How does a small protein cover a surface where oily side chains sit among charged ones? Burying the hydrophobic groups is favorable, but stripping water from a charge is costly unless a partner takes its place. This is the problem that a site on the bacterial epoxyqueuosine reductase QueH poses for a 67-residue helical minibinder.

Target sequence: MNEKIIVHVCCGVCAITTFRFLEEKFEPIGFWFNPNIHPYEEYKKRLQNAGYVFQKLGRSIEWDMEYSIDKWFSLTTPVAKNKNLRCERCYEIRLEKTAQFASEKGIRFFTTTMFYSVHQNLEAIEKIGNLIAEKYSLNFLPMDLRSYYQKGQEISKNWLVYRQRYCGCLFSELEREGLFNEDIKKR

Starting binder: DELSLDDLIEIGKIVLRYMKRKGASYPDASKIAKGFLDILEGRGKEDKEAVKEFFDEVEAFLKSLRQ

Here is the predicted structure of the unmutated complex.
Amino acid sequence: MNEKIIVHVCCGVCAITTFRFLEEKFEPIGFWFNPNIHPYEEYKKRLQNAGYVFQKLGRSIEWDMEYSIDKWFSLTTPVAKNKNLRCERCYEIRLEKTAQFASEKGIRFFTTTMFYSVHQNLEAIEKIGNLIAEKYSLNFLPMDLRSYYQKGQEISKNWLVYRQRYCGCLFSELEREGLFNEDIKKR
Amino acid sequence: DELSLDDLIEIGKIVLRYMKRKGASYPDASKIAKGFLDILEGRGKEDKEAVKEFFDEVEAFLKSLRQ
Repeated sequence: MNEKIIVHVCCGVCAITTFRFLEEKFEPIGFWFNPNIHPYEEYKKRLQNAGYVFQKLGRSIEWDMEYSIDKWFSLTTPVAKNKNLRCERCYEIRLEKTAQFASEKGIRFFTTTMFYSVHQNLEAIEKIGNLIAEKYSLNFLPMDLRSYYQKGQEISKNWLVYRQRYCGCLFSELEREGLFNEDIKKR
Repeated sequence: DELSLDDLIEIGKIVLRYMKRKGASYPDASKIAKGFLDILEGRGKEDKEAVKEFFDEVEAFLKSLRQ
């Protein structure tokens, strides 16, 4: 019997290949907590899409449905012009909640579908995940699923899954509109 | 690396302009406003005209969304 692992789910697309990768050694259980997604219409769309994907996967997912964007905003905005720090605080918020859930369920392992992303700082995610795991006496499982990116996109197209083009946070939304830039004044 | 009060107000104005342009819903706008209030409470009370001016603008915007 494979050991259980709590998997933070950032999006439905990200879960497809992540869960297939994990199934070889683990019994993966999804955990939805994404206070970063703006606006609420996009949050609902991503949440509904994750539900659709998990139904097709035939896997369990637990939902933290509290839309805590006010807390996310208050924690990330003070460093918002430093994209690396802003994203690190976002990773911390989501990974700590995941570890808390794993601890409450007596499950020793956790990870995140963020490792699927070609746009995330995977080294920062691994560092932060390991620090949180130490805090909760858990094991964080780093992964590099970037070689699976194209296959995940093909499956998501065949399943007619909503495919996200950015992390969904307010600041990345502003950046895509050309309305906000990190402080890059003379790197 | 944390932003100054002036920089935070600047970001707040950028966010407010964006929400106005996109026609943000009241729940979205009110939660962002609350998040910004929490930041300023963490900084302690500052008697800065720019802070008061910004929150008056936010309040007017929230009021317009509830109509």

Every structure and every change in binding described here is computed, not measured.

Residues belong to the binder unless marked as the target's. The binder's opening loop lies against target Pro78, helix 1 runs along target Leu170 to Phe180, and helix 2 reaches from target Tyr40 across to target Phe73 and Thr77. Each mutant is made from, and compared with, the current lead, initially this starting design.

What does D1Q + E10K do to the interface?

Prediction: Computed affinity decreases sharply. Loop residue Asp1 rests on target Leu85, whereas Gln1 only brushes target Pro78 and Asn82. Position 10 in helix 1 is peripheral before and after. Both substitutions make the binder more positive near basic target residues, which may contribute.

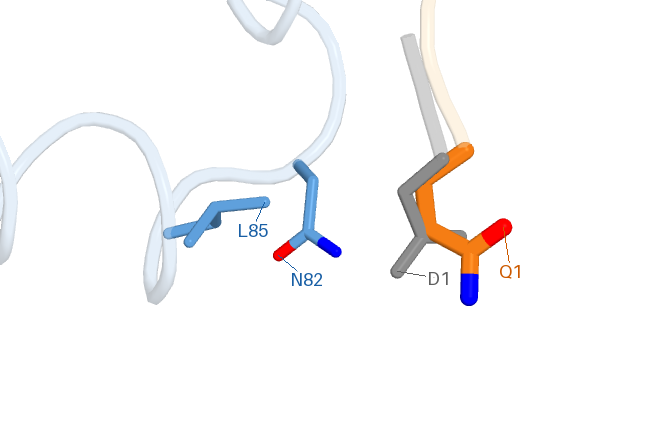
D1Q beside target Asn82 and Leu85, with the old side chain gray, the new one orange and target residues blue. These views use one predicted model apiece and draw its polar contacts as dashes; the text follows the consensus of the predictions, so the two can differ.

How does helix 1 respond to L8E + K22F?

Prediction: The mutant ranks far lower. It replaces a leucine lying against target Thr77 with a charge, and removes the lysine that pairs with target Glu177. Either could be costly, but no reliable bound structure emerges to show the new contacts.

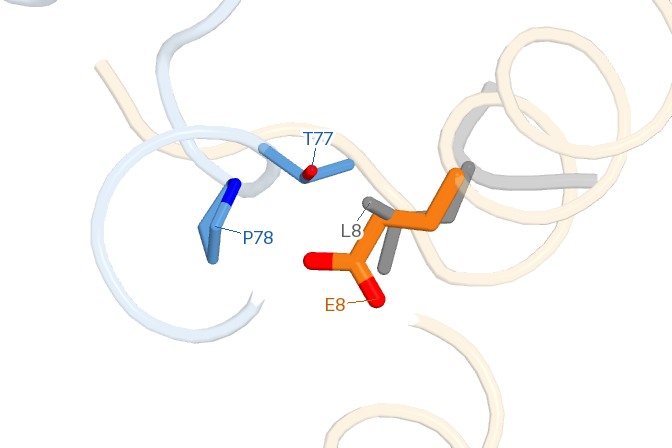
L8E with target Thr77 and Pro78.

What about E2K + L8F + K22R?

Prediction: The calculation strongly disfavors it. Reversing the charge of Glu2 removes its salt bridge to target Arg89, a plausible cost. Phe8 still meets target Thr77, while Arg22 trades target Glu177 for target Glu173 and Pro39.

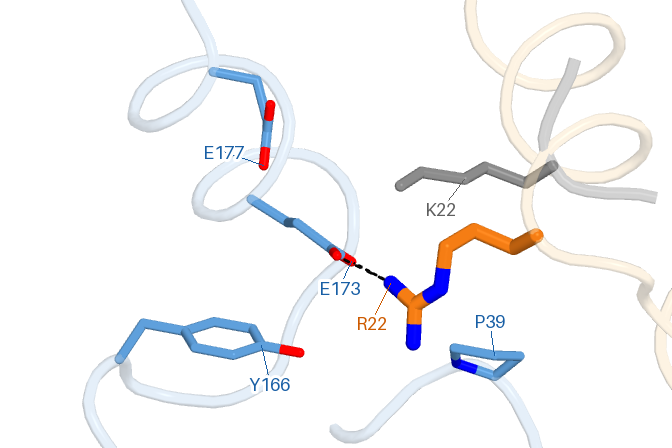
K22R among target Pro39, Tyr166, Glu173 and Glu177.

Where does L8T + Y18I rank?

Prediction: Far below the current lead. Tyr18 in helix 1 spreads over target Leu170, Glu173, Leu174, Glu177 and Leu179, and hydrogen-bonds to that Glu173. Isoleucine retains only target Leu174 and Leu179, and Thr8 scarcely reaches target Thr77. The smaller side chains probably cover too little surface.

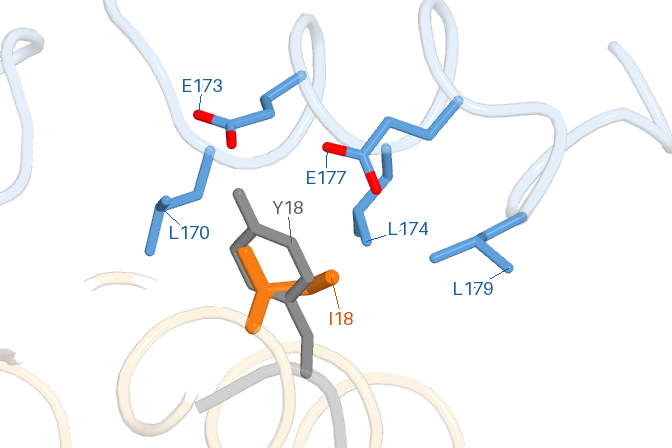
Y18I facing target Leu170, Glu173, Leu174, Glu177 and Leu179.

What follows from E10K + I14A + I32L?

Prediction: Binding is expected to be much weaker. Leu32 in helix 2 keeps target Ile69 and Phe73 and adds target His38 and Leu170, while positions 10 and 14 make little contact in either form. Elsewhere, Glu2 loses its salt bridge, so the extra packing may be outweighed.

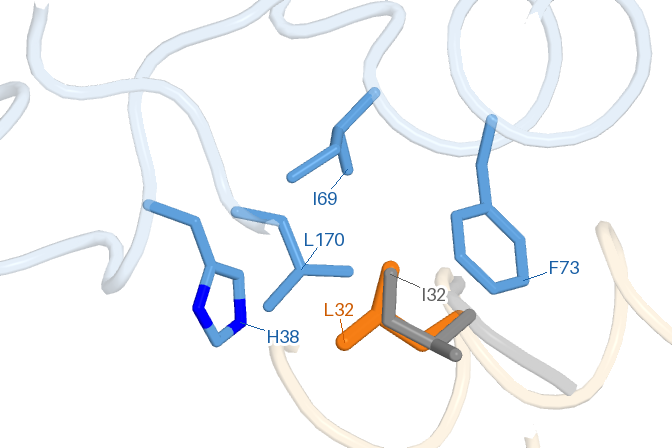
I32L amid target His38, Ile69, Phe73 and Leu170.

How does helix 2 take D28I + G35N?

Prediction: The pair is predicted to be highly deleterious. Asp28 hydrogen-bonds to the backbone of target Tyr40, which an isoleucine side chain cannot do, and Asn35 adds bulk where glycine skims target Asp70, Phe73 and Ser74. The mutant's placement is uncertain, so these explanations are tentative.

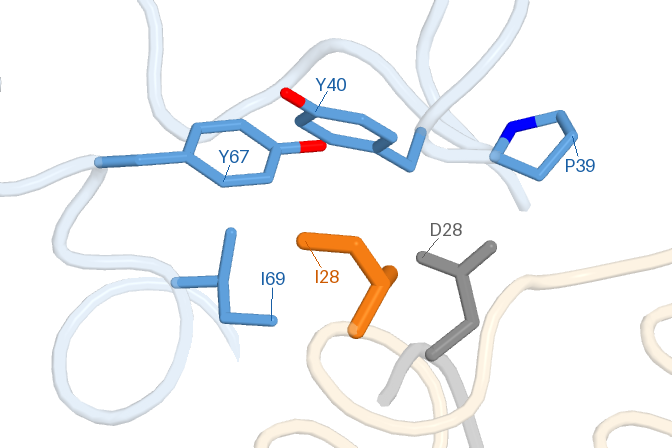
D28I near target Pro39, Tyr40, Tyr67 and Ile69.

What if the opening loop carries D1G + L3M?

Prediction: It ranks lower. Met3 preserves leucine's backbone hydrogen bond to target Pro78 and extends its packing to target Val79 and Ala80. Gly1, however, gives up target Leu85 and may make the loop more flexible.

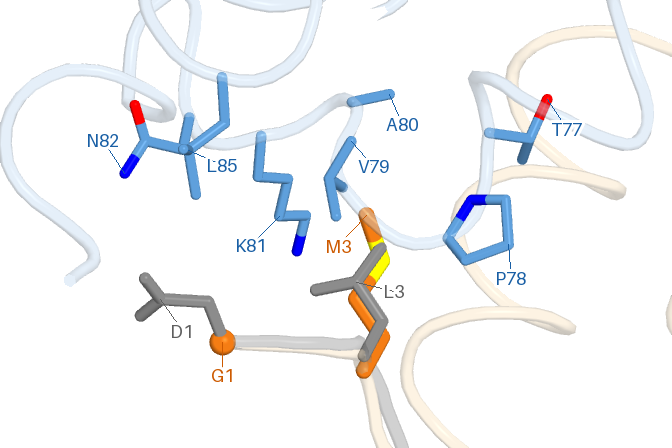
L3M and D1G along target Thr77 to Asn82 and Leu85.

Which way does D1Y + D28N move the design?

Prediction: Predicted affinity decreases greatly. Tyrosine enlarges the residue next to target Leu85, while asparagine keeps roughly the shape of Asp28 beside target Tyr40 but drops its charge. That charge may matter, though the modelled complex is too uncertain to tell.

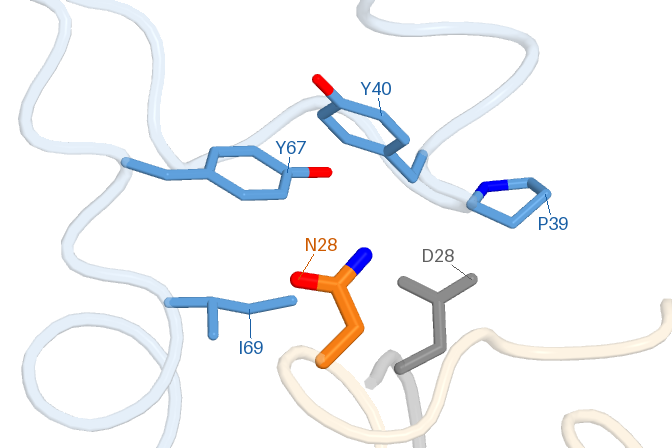
D28N with target Pro39, Tyr40, Tyr67 and Ile69.

How does E2A + R21Y + D28I fare?

Prediction: It is heavily disfavored by the calculation. Ala2 loses the salt bridge to target Arg89, and Tyr21 in helix 1 loses the one to target Glu177. Ile28 lies against target Tyr40 and Tyr67 without aspartate's hydrogen bond. Hydrophobic contact seems a poor exchange for these polar pairings.

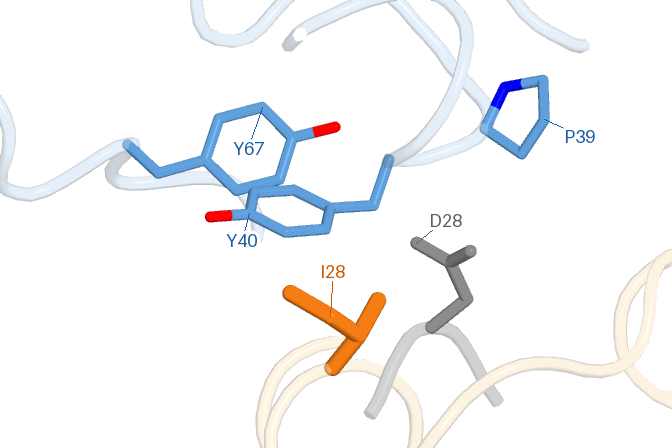
D28I beside target Pro39, Tyr40 and Tyr67.

What is the effect of E2F + F36L?

Prediction: The mutant is predicted to bind far more weakly. Phe2 settles on target Val79, abandoning target Pro78 and Arg89. In helix 2, Phe36 contacts target Phe73, but Leu36 meets target Thr77 instead. Either loss could contribute.

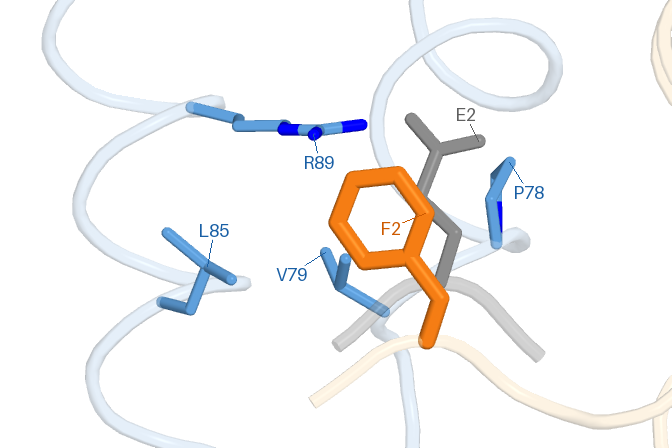
E2F with target Pro78, Val79, Leu85 and Arg89.

And L8F + K22A + D38N?

Prediction: This ranks much lower. Asn38 removes a negative charge from helix 2 near target Asp70, which should ease repulsion, but Ala22 cannot pair with target Glu177 and Phe8 adds bulk by target Thr77. No dependable binding geometry is available to sort out these effects.

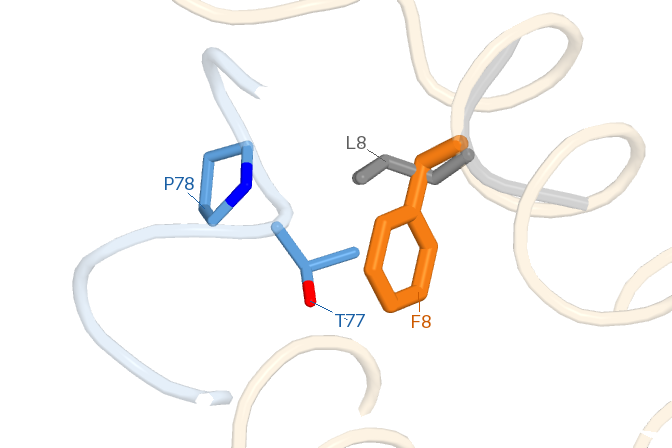
L8F next to target Thr77 and Pro78.

What comes of D1R + G35L?

Prediction: Modelled affinity decreases steeply. Arg1 only grazes target Leu85. Leu35 presses on target Asp70 and Phe73, which glycine hardly reaches, yet Glu2 and Lys22 lose their salt bridges. Perhaps the added bulk changes how the binder sits.

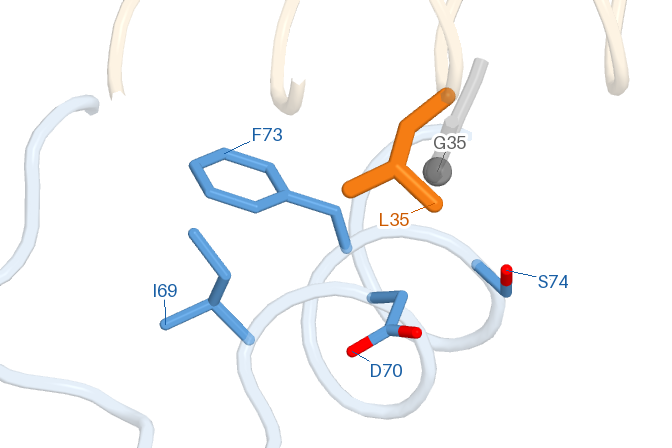
G35L against target Ile69, Asp70, Phe73 and Ser74.

How does V15Y + D28M compare?

Prediction: It is predicted to be strongly deleterious. In helix 1, Tyr15 keeps valine's contact with target Leu170 and adds target Phe73. Met28 touches target Tyr40, Tyr67 and Ile69, but the hydrogen bond from position 28 disappears, as does the Glu2 salt bridge. The new packing apparently fails to compensate.

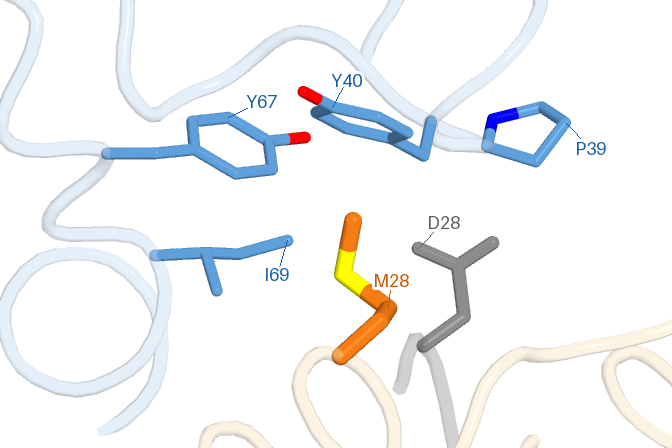
D28M among target Pro39, Tyr40, Tyr67 and Ile69.

What happens with D1N + F36M + D38E?

Prediction: Predicted affinity increases, and this mutant becomes the current lead. Met36 holds target Phe73 as phenylalanine does, and Val15 now reaches the same ring. Asn1 has only a light touch on target Leu85, and Glu38 remains near the like charge of target Asp70. Flexible methionine may improve the fit, but no single substitution can take the credit.

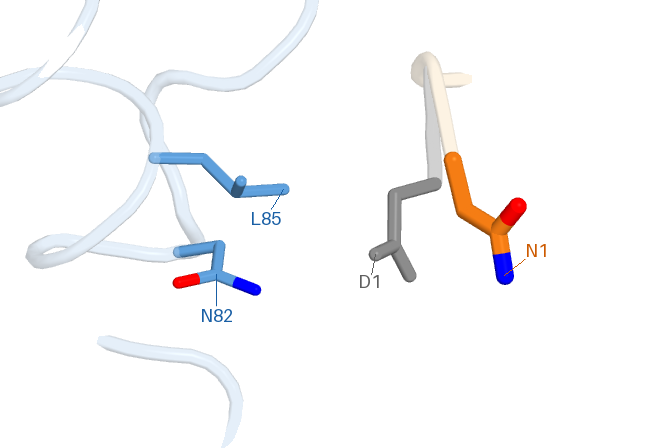
D1N near target Asn82 and Leu85.

On this background, what does E2R + I11N + M19L do?

Prediction: It ranks far lower. Asn11 in helix 1 keeps isoleucine's contact with target Phe180 and hydrogen-bonds to the backbone of target Thr77, while position 19 stays off the interface. However, the binder shifts, Arg2 has no bridge to target Arg89, and Leu3 loses its backbone bond to target Pro78. Release of the loop is a plausible cause.

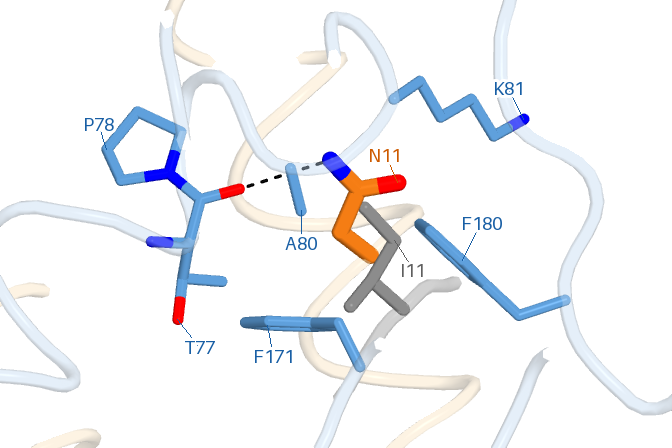
I11N with target Thr77, Pro78, Ala80, Lys81, Phe171 and Phe180.

What of Y18F + P27F?

Prediction: The mutant is predicted to bind more tightly and takes over as the current lead. Phe18 covers the same target residues as tyrosine, suggesting that the hydroxyl is dispensable. Pro27 in helix 2 has no lasting contact, whereas Phe27 lies against target Tyr40 and Tyr67. Lys31 also gains a salt bridge to target Asp70. The new aromatic packing may explain the gain, although the substitutions are not tested separately.

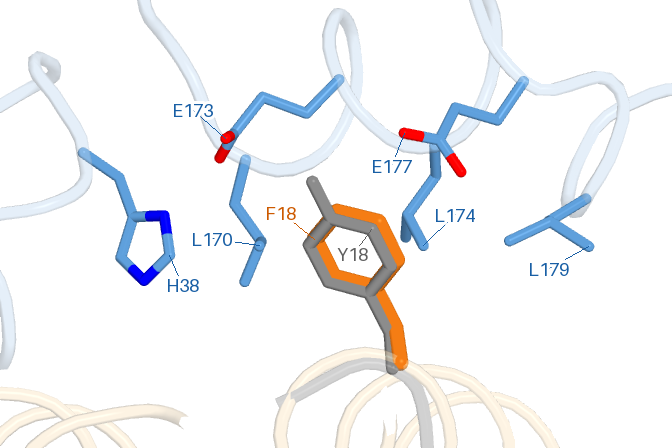
Y18F beside target His38, Leu170, Glu173, Leu174, Glu177 and Leu179.

Where does D6E + I11V leave the design?

Prediction: The pair is predicted to be about neutral and is not carried forward. Position 6 in helix 1 has no stable target partner with either acid, and Val11 still reaches target Phe180 despite being smaller than isoleucine.

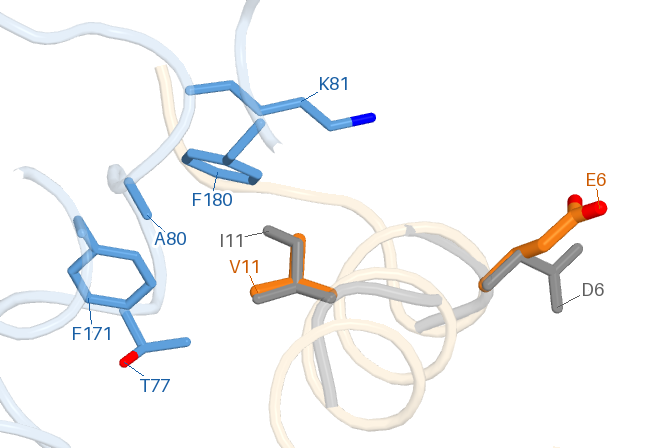
I11V and D6E, with target Thr77, Ala80, Lys81, Phe171 and Phe180.

How does D6E + L37T + K52E turn out?

Prediction: The calculation disfavors it. None of these positions engages the target steadily, before or after, so their contacts offer no explanation. Thr37 in helix 2 or Glu52 in helix 3 may act through the binder's fold, since Val15, Lys31 and Ile32 each lose a target contact.

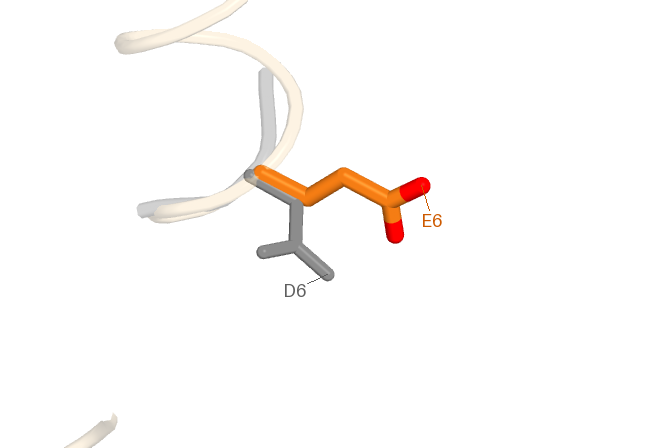
D6E, with no target residue close enough to be drawn.

The best design overall therefore carries D1N + Y18F + P27F + F36M + D38E and ranks higher than the start.

Final binder: NELSLDDLIEIGKIVLRFMKRKGASYFDASKIAKGMLEILEGRGKEDKEAVKEFFDEVEAFLKSLRQ

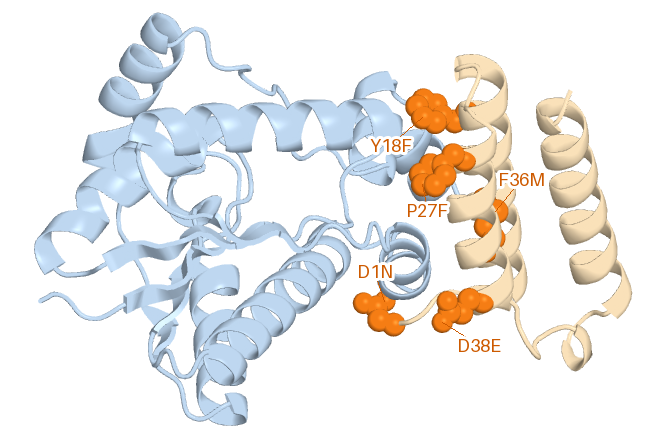
The final complex, with the target pale blue, the binder pale orange and side chains that differ from the start as orange spheres.

What, then, does this target want from a binder? The predictions favor broad hydrophobic coverage: an aromatic ring at position 18 over target Leu170, Leu174 and Leu179, another at 27 against target Tyr40 and Tyr67, and Val15, Ile32, Met36 and Ile39 around target Phe73. Leu8 suits target Thr77, and either isoleucine or valine at 11 appears to serve target Phe180.

Around that packing, they favor matched polar partners: Glu2 with target Arg89, the Leu3 backbone with target Pro78, Arg21 and Lys22 with target Glu177, Asp28 with the backbone of target Tyr40, and Lys31 and Lys34 with target Asp70. They argue against replacing Glu2, Leu8, Lys22 or Asp28, enlarging Gly35, or removing the ring at 18. Those substitutions always come with others, so individual blame is uncertain, but mutants that gain packing while losing polar partners repeatedly rank lower.